# A minibinder against an alphaproteobacterial HPt domain-containing protein

The target is an HPt domain-containing protein from Alphaproteobacteria.

Target sequence: MSKKDVEIIHPTNTIKQYVNDPRALNPAAVAKAEAAMAKFTASIDLASEAEPALQDMQAAYQAMVAQPQDCADPAKRIYNLAHDLRGLGASFNYPLITRIGGSLCRFIDGLGQANETQLEIVRAHVDAIRAVMHNQMKGEGHAIGTQIAEGLETLVREER

Starting binder: SANFERKIEALAKLFERHLPLSPDEKKAVILILIDRFFEAIEPGSDDYRELEKAAEKLRKKIFS

All structures and effects here are computed, not measured, with each effect resting on the score a structure prediction model gives the interface.

## Binder helix 1 and the end of helix 2

The first mutant, R36K, ranks about level with the starting design, which remains the current lead. R36, on binder helix 2, rests against target A90, whereas lysine only grazes target A90 and S91. Elsewhere, binder F4 gains a contact while F15, L31 and A40 lose some packing. Lysine keeps the positive charge, and in this background arginine shows no clear advantage over it.

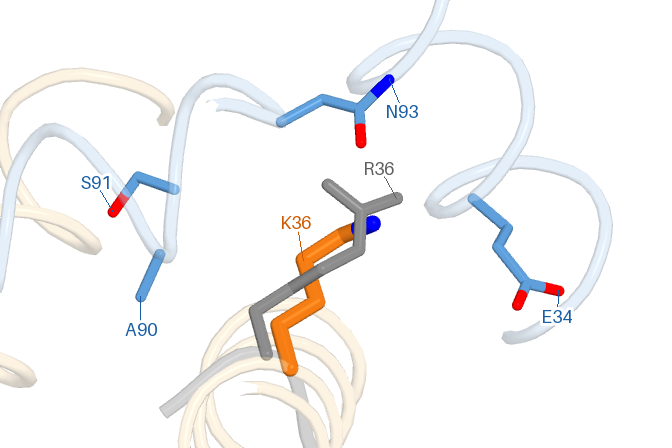
R36K beside target E34, A90, S91 and N93, with the old side chain in gray, the new one in orange and target residues in blue. These views use one predicted model apiece and draw its polar contacts as dashes; a bond that most other predictions lack is treated as absent in the text.

L14F improves predicted binding and becomes the current lead. The leucine, on helix 1, only brushes target F92, but phenylalanine lies against target F40. The larger ring probably fills out the hydrophobic cluster that binder F15, H18 and L19 already form there. Helix 2 also gains contacts: binder L33 meets target A90, binder F37 meets target R86, and binder R36 hydrogen bonds to the backbone of target A90.

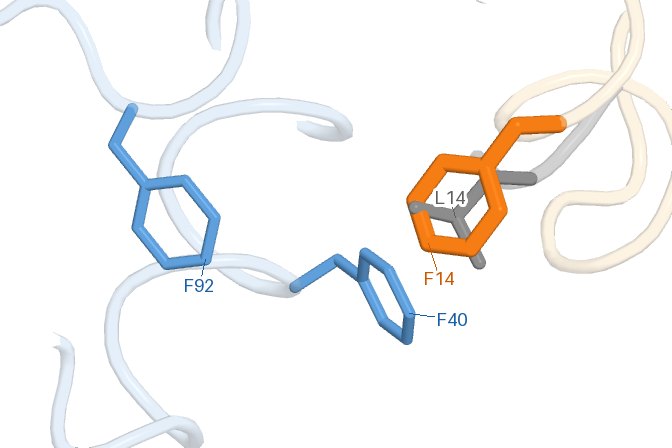
L14F with target F40 and F92.

R36K, made on the L14F lead, ranks worse and is dropped. Here the arginine hydrogen bonds to the backbone of target A90 and S91 and sits against target A90 and N93. Lysine retains only the packing with A90, the binder shifts, and the new contacts of binder L33 and F37 disappear. A guanidinium group can donate hydrogen bonds across a wider span than lysine's amine, which may be why the swap has a cost once those bonds are present.

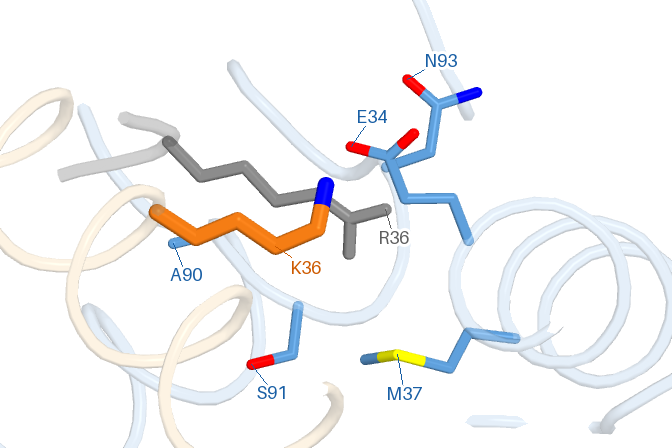
R36K in the L14F background, with target E34, M37, A90, S91 and N93.

The double mutant R36K/F38Y is inferior by the score, and neither mutation is kept. The backbone hydrogen bonds are again lost, the pose moves, and binder L33 and F37 give up the same contacts. Binder F38 has no consistent partner, and tyrosine there just skims target N13. The resemblance to R36K alone suggests that the tyrosine does little to compensate.

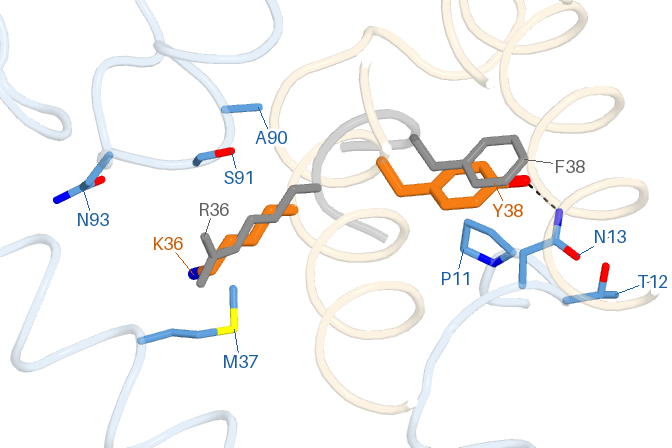
R36K/F38Y with target residues including N13, M37, A90, S91 and N93.

N3D is predicted to bind better and joins L14F in the current lead. Both asparagine and aspartate, near the start of helix 1, make only glancing contact with target H83, so the contacts do not explain the gain. One possibility is that a negative charge suits the neighborhood of target H83 and R86. Aspartate is also generally favorable in the first turn of a helix.

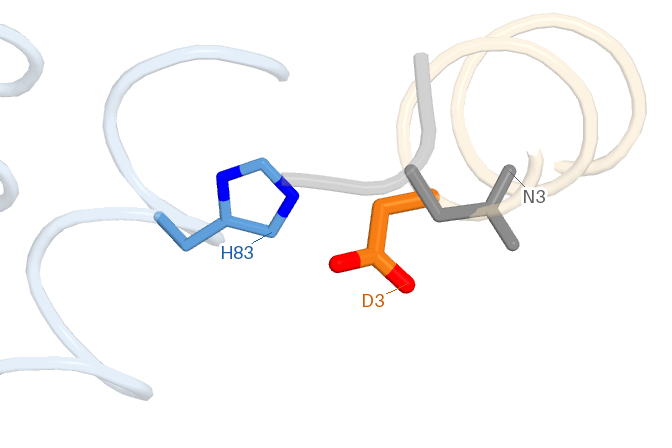
N3D next to target H83.

On the N3D/L14F lead, R36K greatly reduces predicted binding, and arginine stays. In this background R36 has a salt bridge with target E34 as well as its backbone hydrogen bonds to target A90 and S91. Lysine keeps none of these bonds, and binder I32, L33 and F37 lose packing. Across these backgrounds, the same conservative substitution appears to cost more the more fully the arginine is engaged.

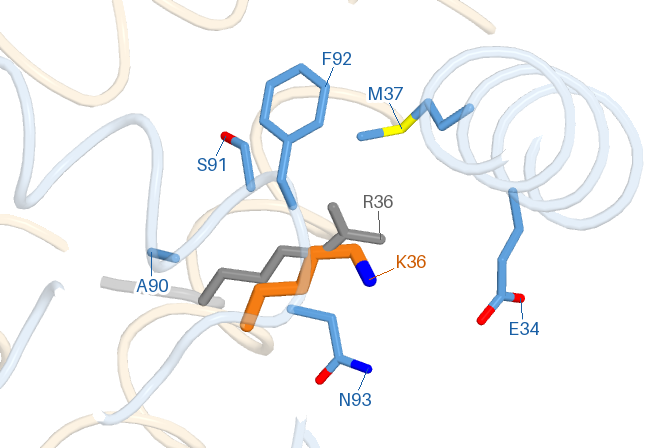
R36K in the N3D/L14F background, with target E34, M37 and A90 through N93.

## The hydrophobic face and its rim

F38S/F63V leaves predicted binding essentially unchanged and is not carried forward. Serine at binder position 38 contacts target I15, where phenylalanine had no regular partner. On helix 3, valine keeps the contact of F63 with target A24 but not with target L25. Binder D35 and E39 gain salt bridges to target K16, while binder R59 loses a hydrogen bond to target Y18. Gains and losses may cancel, or these two rings may simply contribute little.

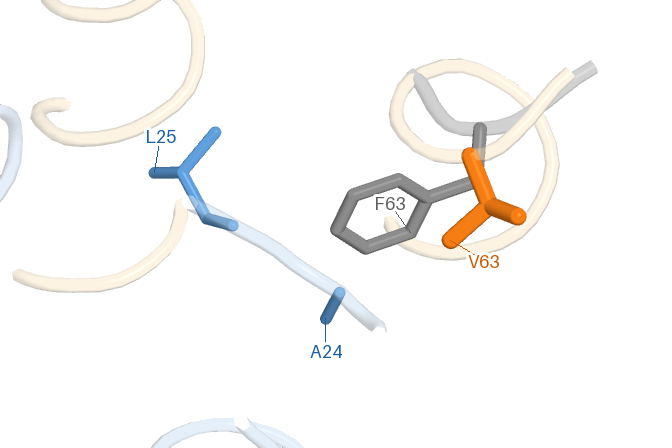
F63V, from the F38S/F63V mutant, with target A24 and L25.

F15I/P43M ranks far worse than the current lead and is discarded. In the lead, F15 on helix 1 nestles among target M37, F40, T41 and S91, while the binder's loop residue P43 makes no lasting contact. The mutant cannot be placed reliably on the target, so there are no new contacts to interpret. Losing the ring to a smaller, beta-branched side chain is a plausible cause, but this pair does not separate that from the loss of the proline.

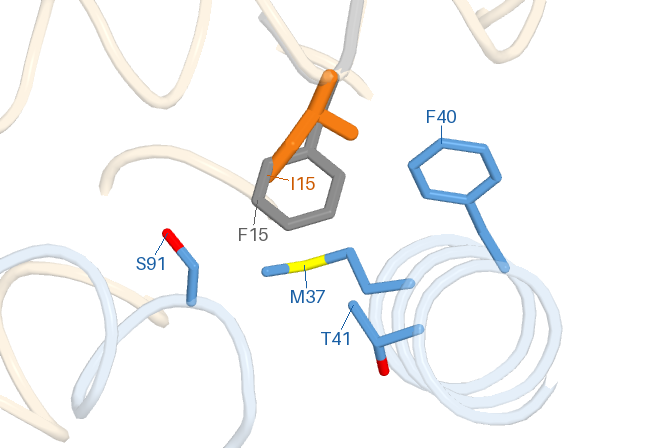
F15I, with the mutant laid onto the earlier design's pose, among target M37, F40, T41 and S91.

F15L alone is predicted to bind much worse, so phenylalanine is retained. Leucine still reaches target M37 and F40 and picks up target F92, but it loses target T41 and S91. Binder F14 finds additional partners, yet I32 and L33 lose packing and R36 loses its salt bridge with target E34. Since leucine is both hydrophobic and comfortable in a helix, the site seems to need the size and flat shape of the ring.

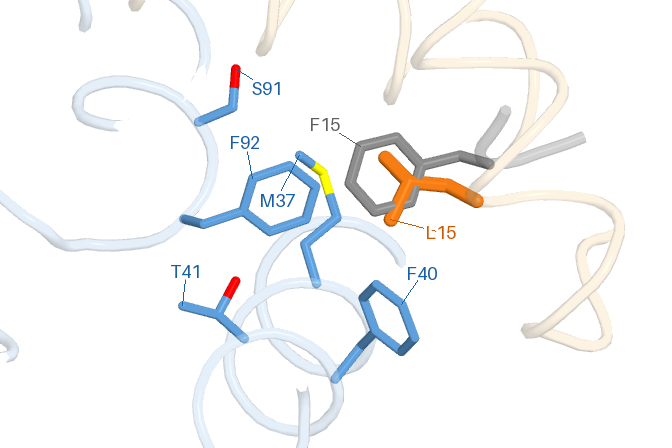
F15L among target M37, F40, T41, S91 and F92.

I32K is far inferior by the score and is not kept. The isoleucine, in the middle of helix 2, fits against V30, A33, E34 and M37 on a target helix. Lysine holds on to target E34 and M37 and even forms a salt bridge with E34, but it leaves the other two, and the binder moves. The new charge pair apparently cannot make up for disturbing a largely nonpolar patch.

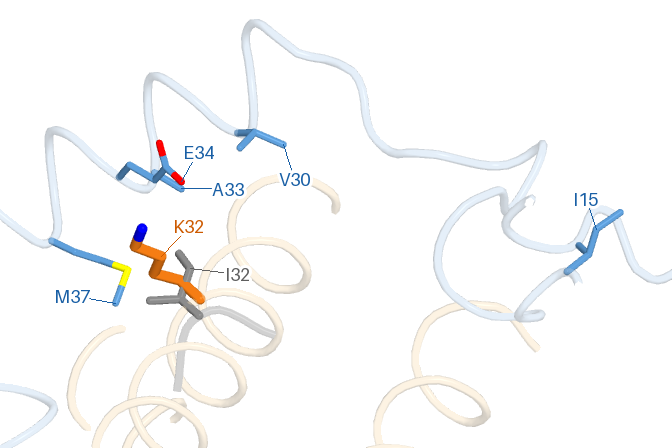
I32K with target I15, V30, A33, E34 and M37.

With E52F, predicted binding is about the same, and the current lead stands. The glutamate on helix 3 has no persistent target contact, while phenylalanine reaches target I9. An added hydrophobic contact this far out on the rim seems to be worth little.

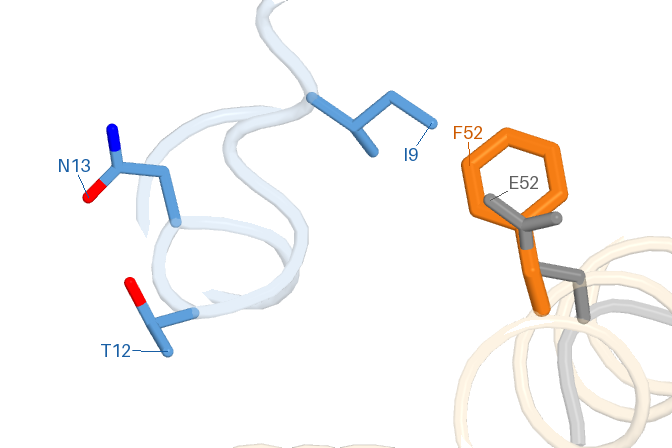
E52F near target I9, T12 and N13.

P43W ranks on a par with the current lead and is not adopted. Tryptophan in this binder loop lies against target P11, a contact the proline lacks. Binder R59 gains a hydrogen bond to target N13, and binder F63 parts from target A24. Position 43 thus tolerates a bulky replacement, which supports the inference that F15I is the main problem in F15I/P43M.

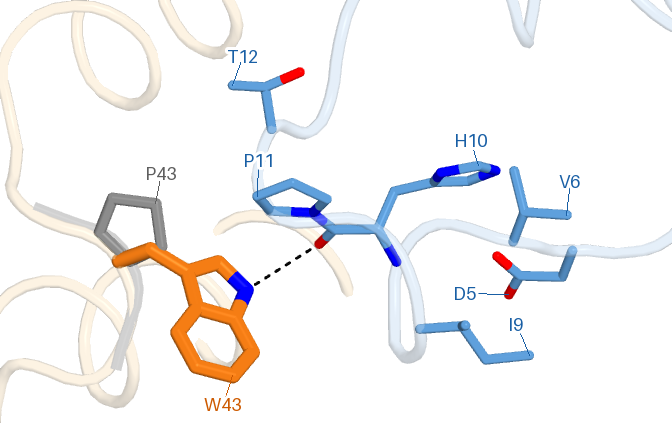
P43W near target D5, V6 and I9 through T12.

## The charged edges of the interface

F4Y reduces predicted binding, and the lead keeps its phenylalanine. F4, on helix 1, leans against target R86, and tyrosine trades that packing for a hydrogen bond to the same residue. Binder D3 also gains a hydrogen bond to target H83, but binder K7 and I32 lose contact with target G87 and V30, respectively. The added hydrogen bonds may be worth less than the lost packing, since polar groups must shed water to form them.

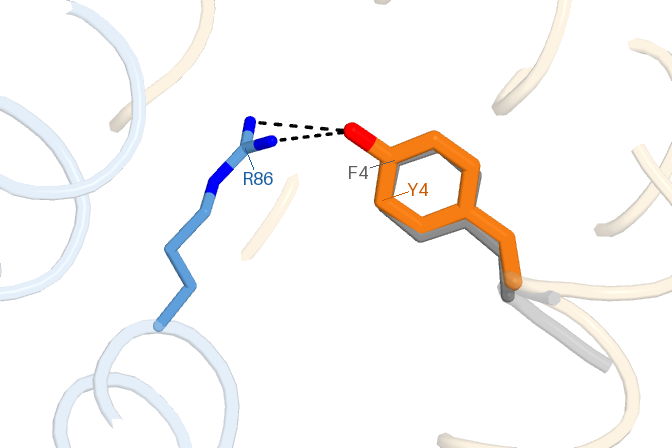
F4Y beside target R86.

E25R/I41A is predicted to bind far worse and is set aside. In the lead, E25 on helix 2 lies along target A29 and K32, and binder I41, in the following loop, lightly touches target R86. The prediction gives no dependable arrangement for the mutant complex. Arginine could be repelled by target K32, or alanine could leave the loop poorly supported, but neither mutation is tested alone.

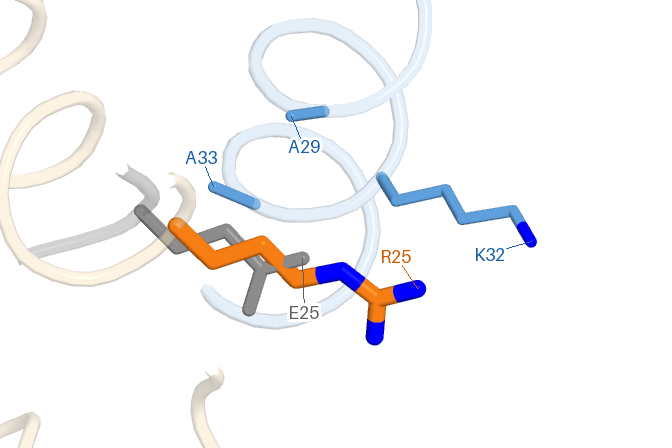
E25R, from the E25R/I41A mutant, with target A29, K32 and A33.

K7S/E42P is superior by the score, and both mutations enter the current lead. K7, on helix 1, contacts target H83 and G87 and forms a salt bridge with target D84, whereas serine hydrogen bonds to target R86. In the binder loop, E42 has no stable partner, and proline sits just within reach of target R99 and E153.

The surrounding polar network rearranges. Binder D3 gains a hydrogen bond and packing with target H83 and a salt bridge with target R86, while binder D47 loses its own bridge to R86. Binder R36 also loses its bridge to target E34, and binder I32 its contact with target V30, so neither looks essential. This comparison alone cannot divide the credit between the two mutations.

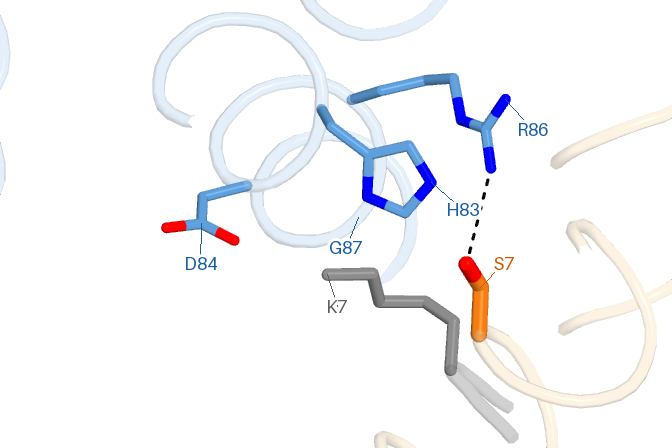
K7S, from the K7S/E42P mutant, with target H83, D84, R86 and G87.

P42E, which restores the glutamate while keeping S7, ranks far worse, so proline stays. The faint contacts with target R99 and E153 vanish. Farther away, binder D3 loses its bonds to target H83 and R86 and turns to target Y79, and binder L33 comes off target A90. This reversal shows that P42 matters to the prediction, at least alongside S7. Its direct contacts seem too slight to account for that. Proline may stiffen the loop between helices 2 and 3, or glutamate may be unfavorable near target E153.

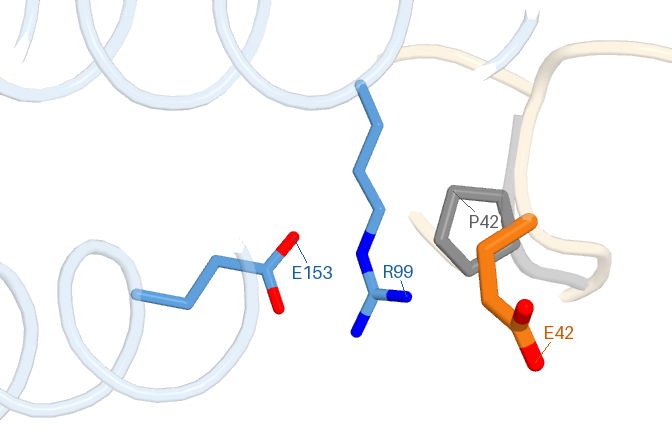
P42E with target R99 and E153.

D47Q sharply reduces predicted binding and is not kept. In the current lead, D47 on helix 3 lies against target R106 and forms a salt bridge with it. Glutamine only skims target R99, G102, S103, R106 and E153. Binder D3 again loses its bonds to target H83 and R86, and binder R36 loses its hydrogen bond to target A90. The charge pair probably helps seat the whole binder in a way that a longer, neutral amide cannot.

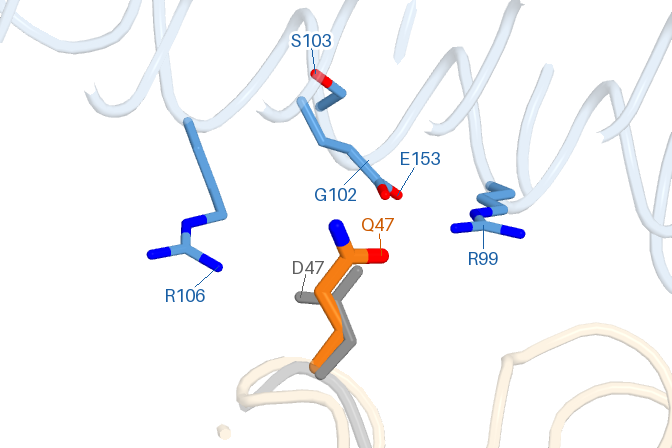
D47Q, with the old binder laid onto the new pose, near target R99, G102, S103, R106 and E153.

## The interface as a whole

The best design overall is N3D/K7S/L14F/E42P. It ranks far better than the starting binder, and its interface is predicted with confidence.

Final binder: SADFERSIEALAKFFERHLPLSPDEKKAVILILIDRFFEAIPPGSDDYRELEKAAEKLRKKIFS

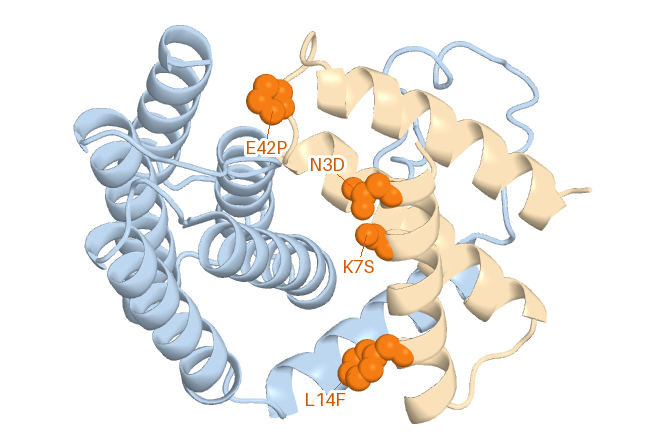
The final complex, with the target in pale blue, the binder in pale orange and the side chains that differ from the start as orange spheres.

The predictions favor a hydrophobic center built around target M37 and F40. That means aromatic rings at binder positions 14 and 15 and a nonpolar side chain such as isoleucine at 32, flanked by binder L19, V29 and L33. Beside this center they favor arginine at binder position 36, hydrogen bonded to the backbone of target A90 and S91.

At the edges, they favor aspartates at binder positions 3 and 47, facing target R86 and R106, and proline at 42 in the loop. Serine at binder position 7 fits this arrangement, though its separate benefit is not established.

The changes to avoid, by these predictions, are smaller aliphatic residues at binder position 15, lysine at 32 or 36, tyrosine at 4, a return to glutamate at 42 alongside S7, glutamine at 47, and the E25R/I41A pair. Large aromatic residues at rim positions 43 and 52 add contacts without improving predicted binding.